Mutating a nanobody against CutA

The target is the bacterial divalent-cation tolerance protein CutA: MLPAFQPTMACVTVPDLETGRRLAAVILQNRLAACVNIIPGLESHYWWEGKIDSAQELLLLIKTSATRLGELERCVKSNHPYQTPEFITFEIDSGSKEYLGWIAENVASTPLT

The starting nanobody, numbered sequentially along its chain: EVQLVESGGGLVKPGGSLRLSCAASGFTVSSYLMAWFRQAPGKEREFVSKIYKWGSTYYADSVKGRFTISRDNAKNSLYLQMNSLRAEDTAVYYCARIEMRPGGKKLIWGQGTLVTVSS

Co-folded model of the target and the binder:
């Protein structure tokens, strides 16, 4: 068994399309993900300071690898207007071999030098 | 305890320049969205300029090209360089820290510094 590449999906919410596009660009330019989907039409309901509040947002689905998550999180936090942005991750349990291979090819591994 | 203290206001003639400073304590300026607002006599407080933590800056149309927002992380301070001042720029200027969240924001204000532009 060769060492496993662990494909991983990160979820980030953003307040507007401009933020989503800017984050997608910086994430991809740094090879921190192979793909960023921007999904509009998110209606968020959440607890804030003892009350339930709501907002219109967008969802970013970020296809990457487990080894890049630390740098990805730092990148998101540094470029996000929220003080505490959502950043949660899910292991990709399975997928088509071709697609998962494409993710592996397009996500830079830890630099050697 | 979060504090913002503005300084550098004063009397200046039309066409002149002035630099406002905002000394921050209790937090790191570069970790927040920071802004300048102003309030002219008898008017509501209005947006002047902001700087995001990643460095992008924005300006109200009325000051664009004349005012420059900046920050100095070593001094933990926010600045507003005001050039080509006009009588309409007369106002109390406020430094603000903006904390954004889904669907809203929370602002912390300084006490303000008066800028008077007159002949």

All structures and binding outcomes here are computed rather than measured.

The first mutant is S31V/Y32F/E99R. The binder's Tyr32 and Glu99 rest against target Gln83, which Ser31 only grazes. Binding is predicted to be about unchanged, so the starting design stays. Phe32 and Arg99 still meet Gln83, Val31 makes a backbone hydrogen bond to it, and binder Lys106 pairs with target Glu49, all without evident net benefit.

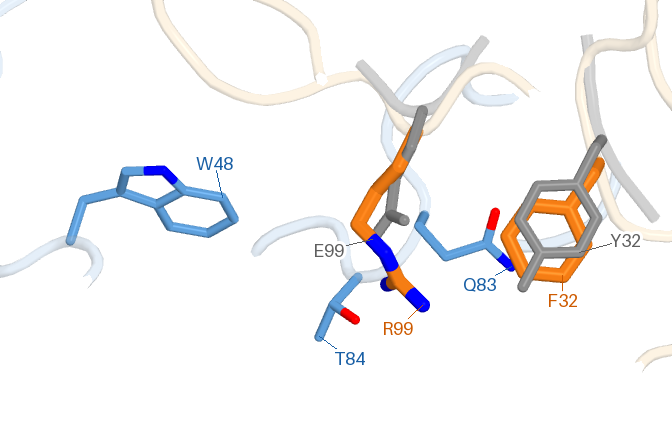
E99R and Y32F, with old side chains gray, new ones orange, and target Trp48, Gln83 and Thr84 blue. In every panel, a dashed line is a polar contact in that particular model; the text goes by what most predictions agree on, which may be fewer bonds.

S31F/W54Y/P102A changes Ser31 along with Trp54, which lies against target Arg22, Asn79, His80 and Pro81, and Pro102, which contacts target Tyr46, Glu57 and Tyr82. Together these mutations are predicted to disfavor binding and are dropped. No reliable bound structure emerges, so the loss cannot be assigned to any one of them.

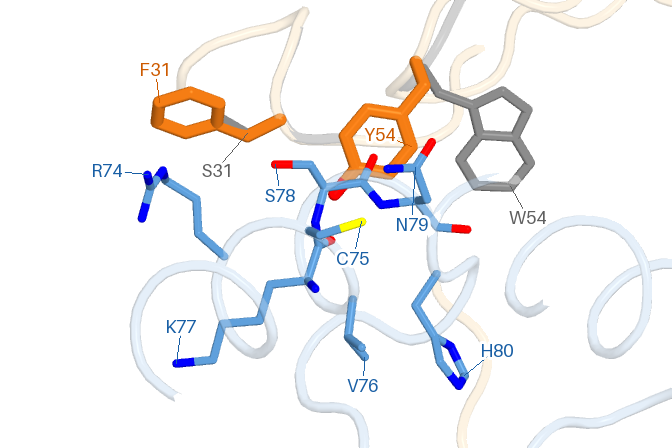
W54Y and S31F overlaid on the earlier pose, beside target residues Arg74 to His80.

R101Y replaces a CDR3 arginine that hydrogen-bonds to target Tyr46, leans on Trp48 and forms a salt bridge with Asp53. The modelled interface is likely about as good as the starting one, which is retained. Tyr101 keeps only the Trp48 contact, while binder Ser31 gains a backbone hydrogen bond to target Gln83. Aromatic packing may help offset the lost polar contacts.

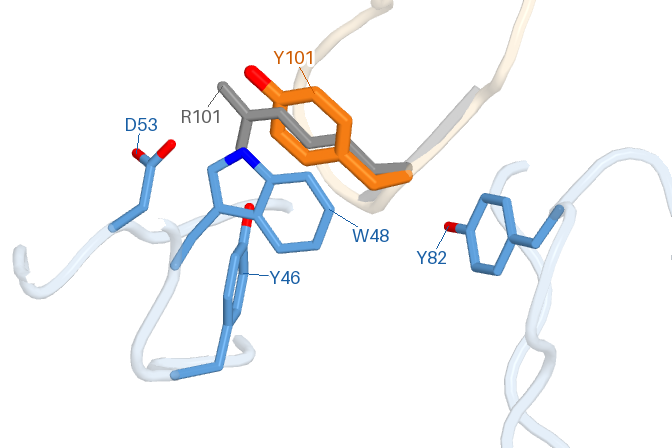
R101Y with target Tyr46, Trp48, Asp53 and Tyr82.

S31T/K53S/W54Y alters Ser31 and Trp54 again, plus binder Lys53, which hydrogen-bonds to the backbone of target Lys77, His80 and Tyr82. This mutant is expected to bind less tightly than the start and is set aside. Its placement is uncertain. Serine is probably too short to reach those backbone carbonyls, though its effect is not isolated.

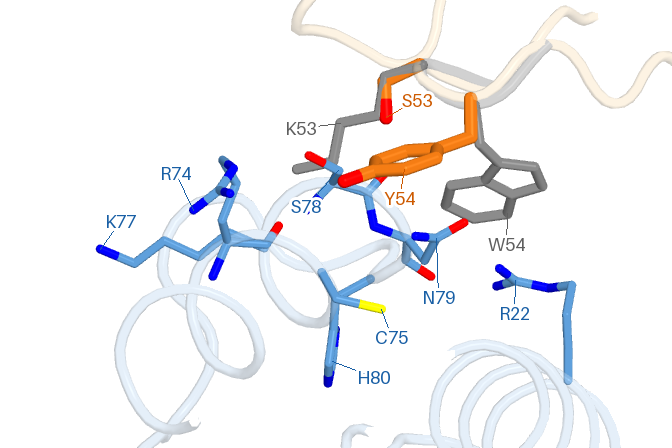
W54Y and K53S overlaid on the earlier pose, near target Arg22, Lys77, Asn79 and His80.

P102R replaces the proline that sits against target Tyr46, Glu57 and Tyr82 and makes a backbone hydrogen bond to Tyr46. My reading of the prediction is that binding stays about the same, and the mutation is not kept. Arg102 adds salt bridges to target Glu57 and Glu86 and a hydrogen bond to Thr13. Binder Arg101, however, loses its bridge to target Asp53, which may cancel the gain.

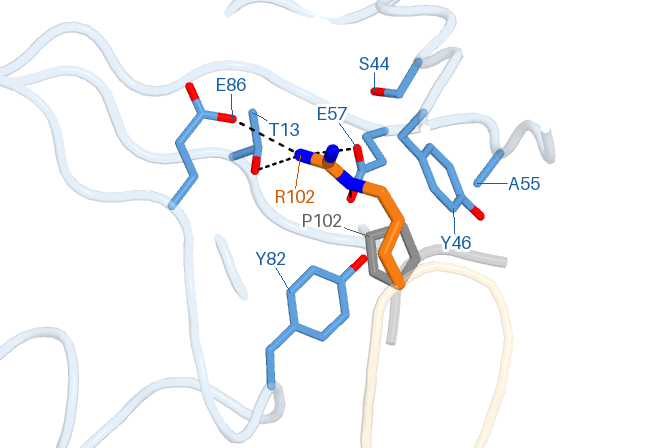
P102R among target Thr13, Ser44, Tyr46, Glu57, Tyr82 and Glu86.

R101T puts threonine in place of the arginine that engages target Tyr46, Trp48 and Asp53. Predicted affinity decreases, so the start stands. There is no dependable structure to inspect, but since tyrosine was tolerated, I suspect this position needs a side chain large enough to cover Trp48.

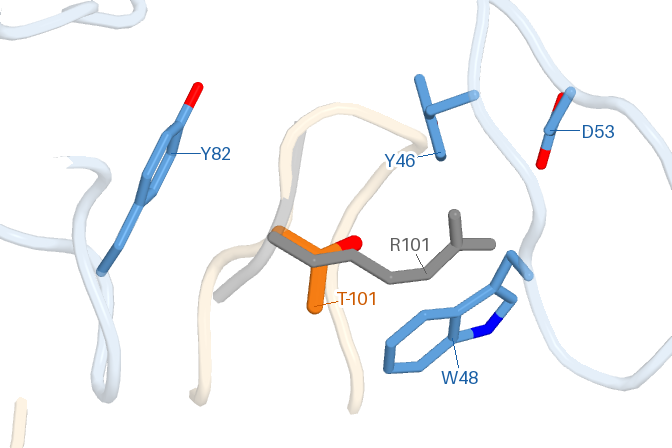
R101T with target Tyr46, Trp48, Asp53 and Tyr82.

K53E/Y58I/P102L changes the binder's backbone-binding Lys53, its Tyr58, which hydrogen-bonds to target Glu18, and the proline beside target Tyr46. The prediction is weaker binding, and the mutant is discarded. It cannot be placed with confidence. A carboxylate would suit backbone carbonyls poorly, but either of the other mutations could contribute.

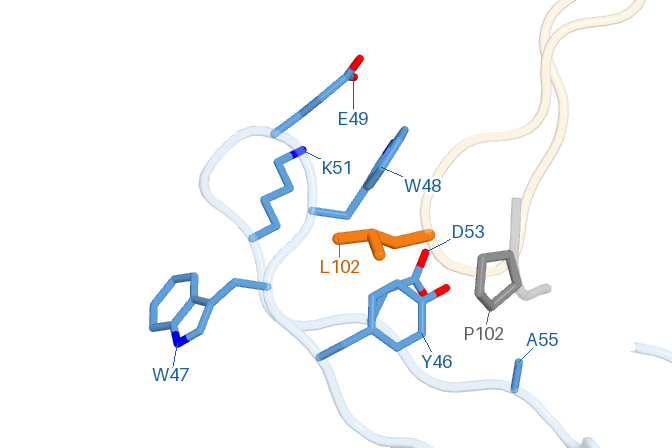
P102L overlaid on the earlier pose, near target Tyr46, Trp48, Asp53 and Ala55.

S31R/K53S/M100H alters Ser31, Lys53 and Met100, which nestles against target Pro81 and Tyr82 and shares a main-chain hydrogen bond with Gln83. The combination is computed to disfavor binding and is not carried forward. With the geometry unresolved, I can only suggest that shortening the lysine or putting polar histidine on a nonpolar patch is costly.

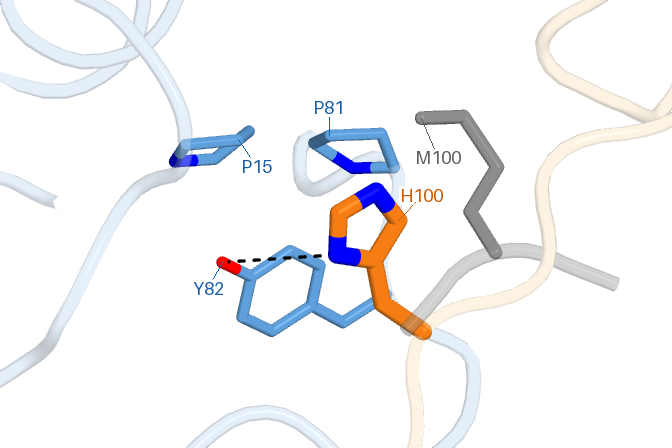
M100H with target Pro15, Pro81 and Tyr82.

G104R adds a side chain to a CDR3 glycine that has no consistent contact with the target. The modelled interface is likely better than the starting one, and this becomes the best design so far. Arg104 lies against target Asp53 and forms a salt bridge with it. The gain probably comes from adding a complementary charge without giving up an existing side chain.

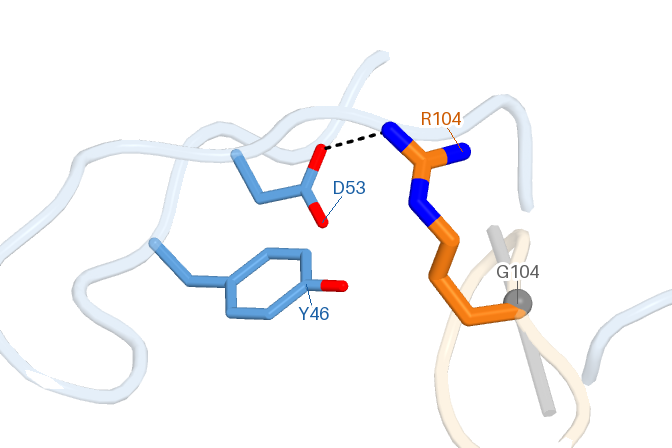
G104R with target Tyr46 and Asp53.

P102R returns, now alongside Arg104, again replacing the proline against target Tyr46, Glu57 and Tyr82. This mutant is expected to bind less tightly than the best design so far and is dropped. Arg102 reaches target Thr13, Glu57 and Glu86 as before, and Arg104 picks up target Trp48, but binder Arg101 loses its polar bonds to target Tyr46 and Asp53. Three closely spaced arginines may crowd or repel one another.

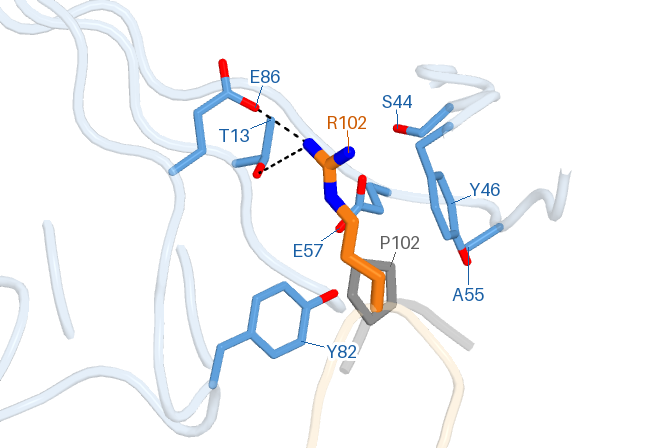
P102R among target Thr13, Tyr46, Glu57, Tyr82 and Glu86.

G103N replaces a binder glycine that only brushes target Ala55. I take the prediction to mean weaker binding, so glycine stays. Asn103 settles against Ala55 and hydrogen-bonds to the backbone of target Ser54, yet binder Arg101 again loses its bonds to target Tyr46 and Asp53. That arginine seems sensitive to changes in the neighboring loop.

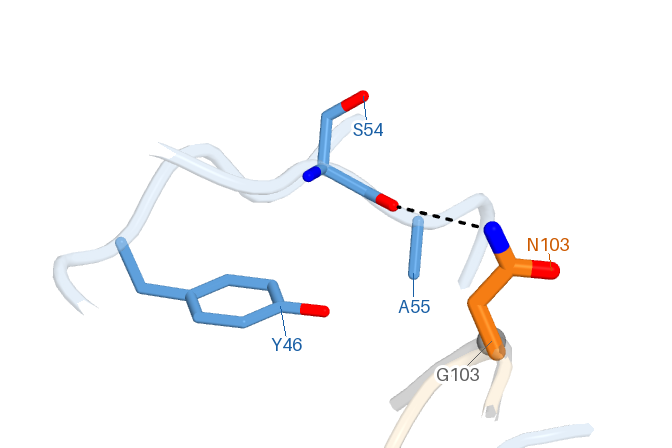
G103N with target Tyr46, Ser54 and Ala55.

E99G/M100I/P102R changes Glu99, here scarcely in contact with target Gln83, Met100 on target Pro81 and Tyr82, and Pro102 beside target Tyr46. Predicted affinity falls sharply relative to the best design so far, which is retained. No trustworthy complex results. P102R alone was already unfavorable in this background, but there are no contacts to explain the larger drop.

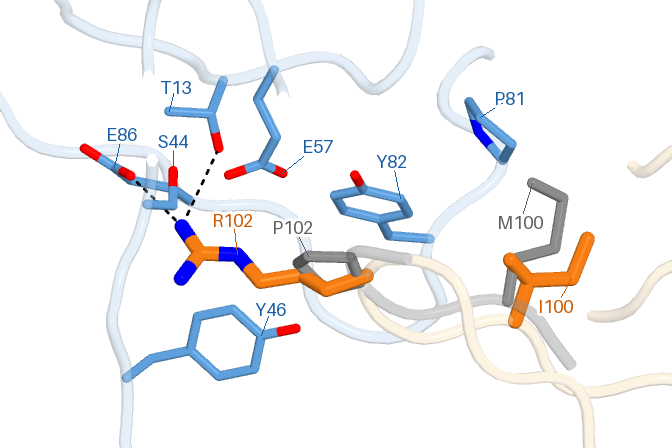
P102R and M100I with target Tyr46, Glu57, Pro81, Tyr82 and Glu86.

P102W puts tryptophan where proline meets target Tyr46, Glu57 and Tyr82. Binding is predicted to be much weaker, and the mutation is rejected. The bound arrangement is uncertain, but a rigid indole may not fit a site that accepts compact proline or flexible arginine.

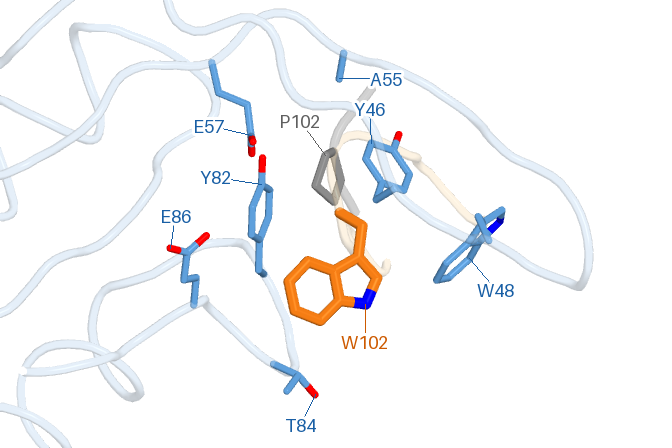
P102W among target Tyr46, Trp48, Glu57, Tyr82 and Glu86.

K53S/M100R/R104Q replaces the lysine bonded to the target backbone, the methionine on target Pro81 and Tyr82, and the arginine paired with target Asp53. These mutations are computed to disfavor binding strongly, and none is kept. The mutant finds no convincing position, perhaps because several separate anchors are disturbed at once.

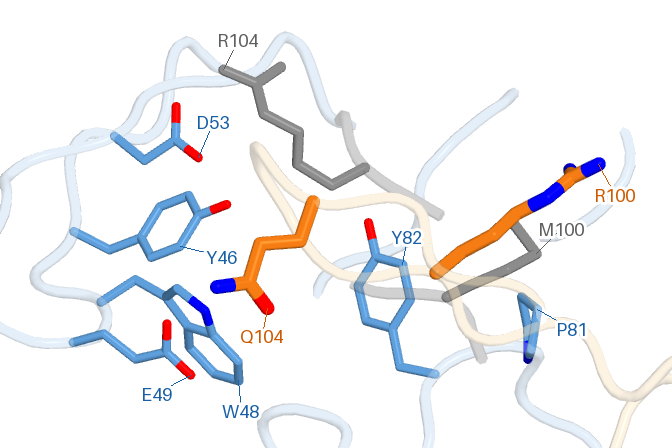
M100R and R104Q overlaid on the earlier pose, near target Trp48, Asp53, Pro81 and Tyr82.

R101Y/P102R/G103N rewrites a stretch of CDR3: Arg101 on target Tyr46, Trp48 and Asp53, Pro102 on target Tyr46, Glu57 and Tyr82, and Gly103 near target Ala55. The modelled interface is likely better than with G104R alone, making this the best design so far. Tyr101 lies against target Trp48 and Gln83. Arg102 bridges to target Glu57 and Glu86, though the backbone bond to Tyr46 is gone, and Asn103 bonds to the backbone of target Ser54. Binder Arg104 and Lys106 also close onto Trp48.

None of these mutations helped alone. Arg102 and Asn103 had each cost Arg101 polar contacts, so a plausible explanation is that tyrosine, which does not rely on those contacts, lets both pay off while easing the crowding of positive charge.

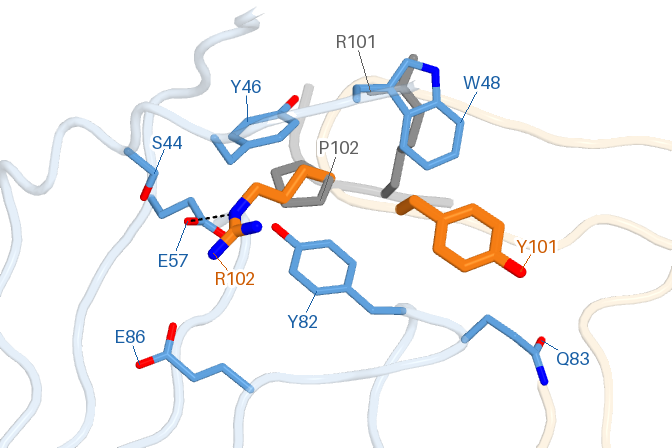
P102R and R101Y with target Tyr46, Trp48, Glu57, Tyr82, Gln83 and Glu86.

S31T/E99G/M100I changes Ser31, which grazes target Gln83, Glu99, which rests against it, and Met100 on target Pro81 and Tyr82. This mutant is expected to bind more tightly than the best design so far and replaces it. Thr31 makes a backbone hydrogen bond to Gln83, Gly99 largely lets go of it, and Ile100 preserves methionine's packing and main-chain bond. Binder Lys106 gains a salt bridge to target Glu49, while Arg102 leaves target Ala55.

That bridge also appeared in the mutant containing E99R, so removing Glu99 may free Lys106, although that mutant was no better overall. No single mutation can take the credit. E99G and M100I were earlier part of a large predicted loss, which suggests that the surrounding loop matters.

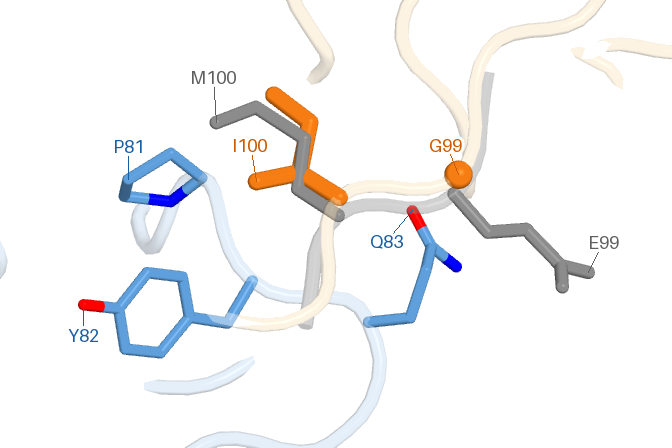
M100I and E99G with target Pro81, Tyr82 and Gln83.

The best design overall carries S31T/E99G/M100I/R101Y/P102R/G103N/G104R and is predicted to bind far better than the start, with moderate confidence in its modelled interface: EVQLVESGGGLVKPGGSLRLSCAASGFTVSTYLMAWFRQAPGKEREFVSKIYKWGSTYYADSVKGRFTISRDNAKNSLYLQMNSLRAEDTAVYYCARIGIYRNRKKLIWGQGTLVTVSS

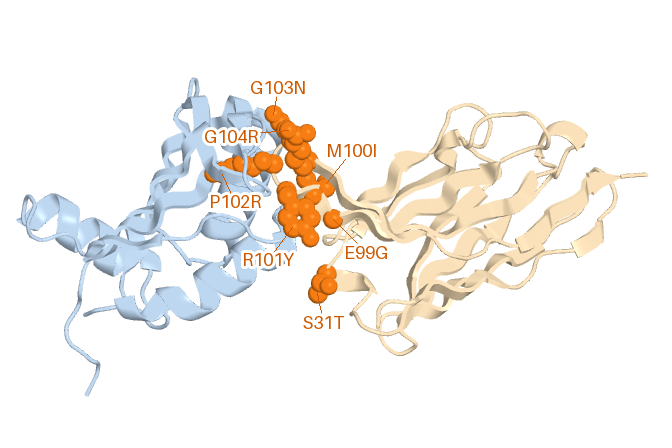
The final complex, with the target pale blue, the binder pale orange and side chains that differ from the start as orange spheres.

The predictions favor a binder that holds two parts of CutA. At the target loop from His80 to Gln83, they favor a long hydrogen-bond donor, binder Lys53, for the exposed backbone, a broad aromatic in Trp54, and a hydrophobic residue at 100, with positions 31 and 32 meeting Gln83. These preferences are tentative, since those positions were only mutated in combination.

Across the target's strands and nearby acidic residues, they favor a large side chain at binder position 101 to cover target Trp48, and well-placed positive charges: Arg104 for target Asp53, Lys106 for target Glu49, and Arg102 for target Glu57 and Glu86. Arg104 has the clearest support, whereas Arg102 and the backbone-bonding Asn103 are favored only together with Tyr101. The predictions argue against a small residue such as threonine at 101, tryptophan at 102, arginines at 101, 102 and 104 together, and probably any loss of Lys53. A new contact seems to help only when the neighboring residues can accommodate it.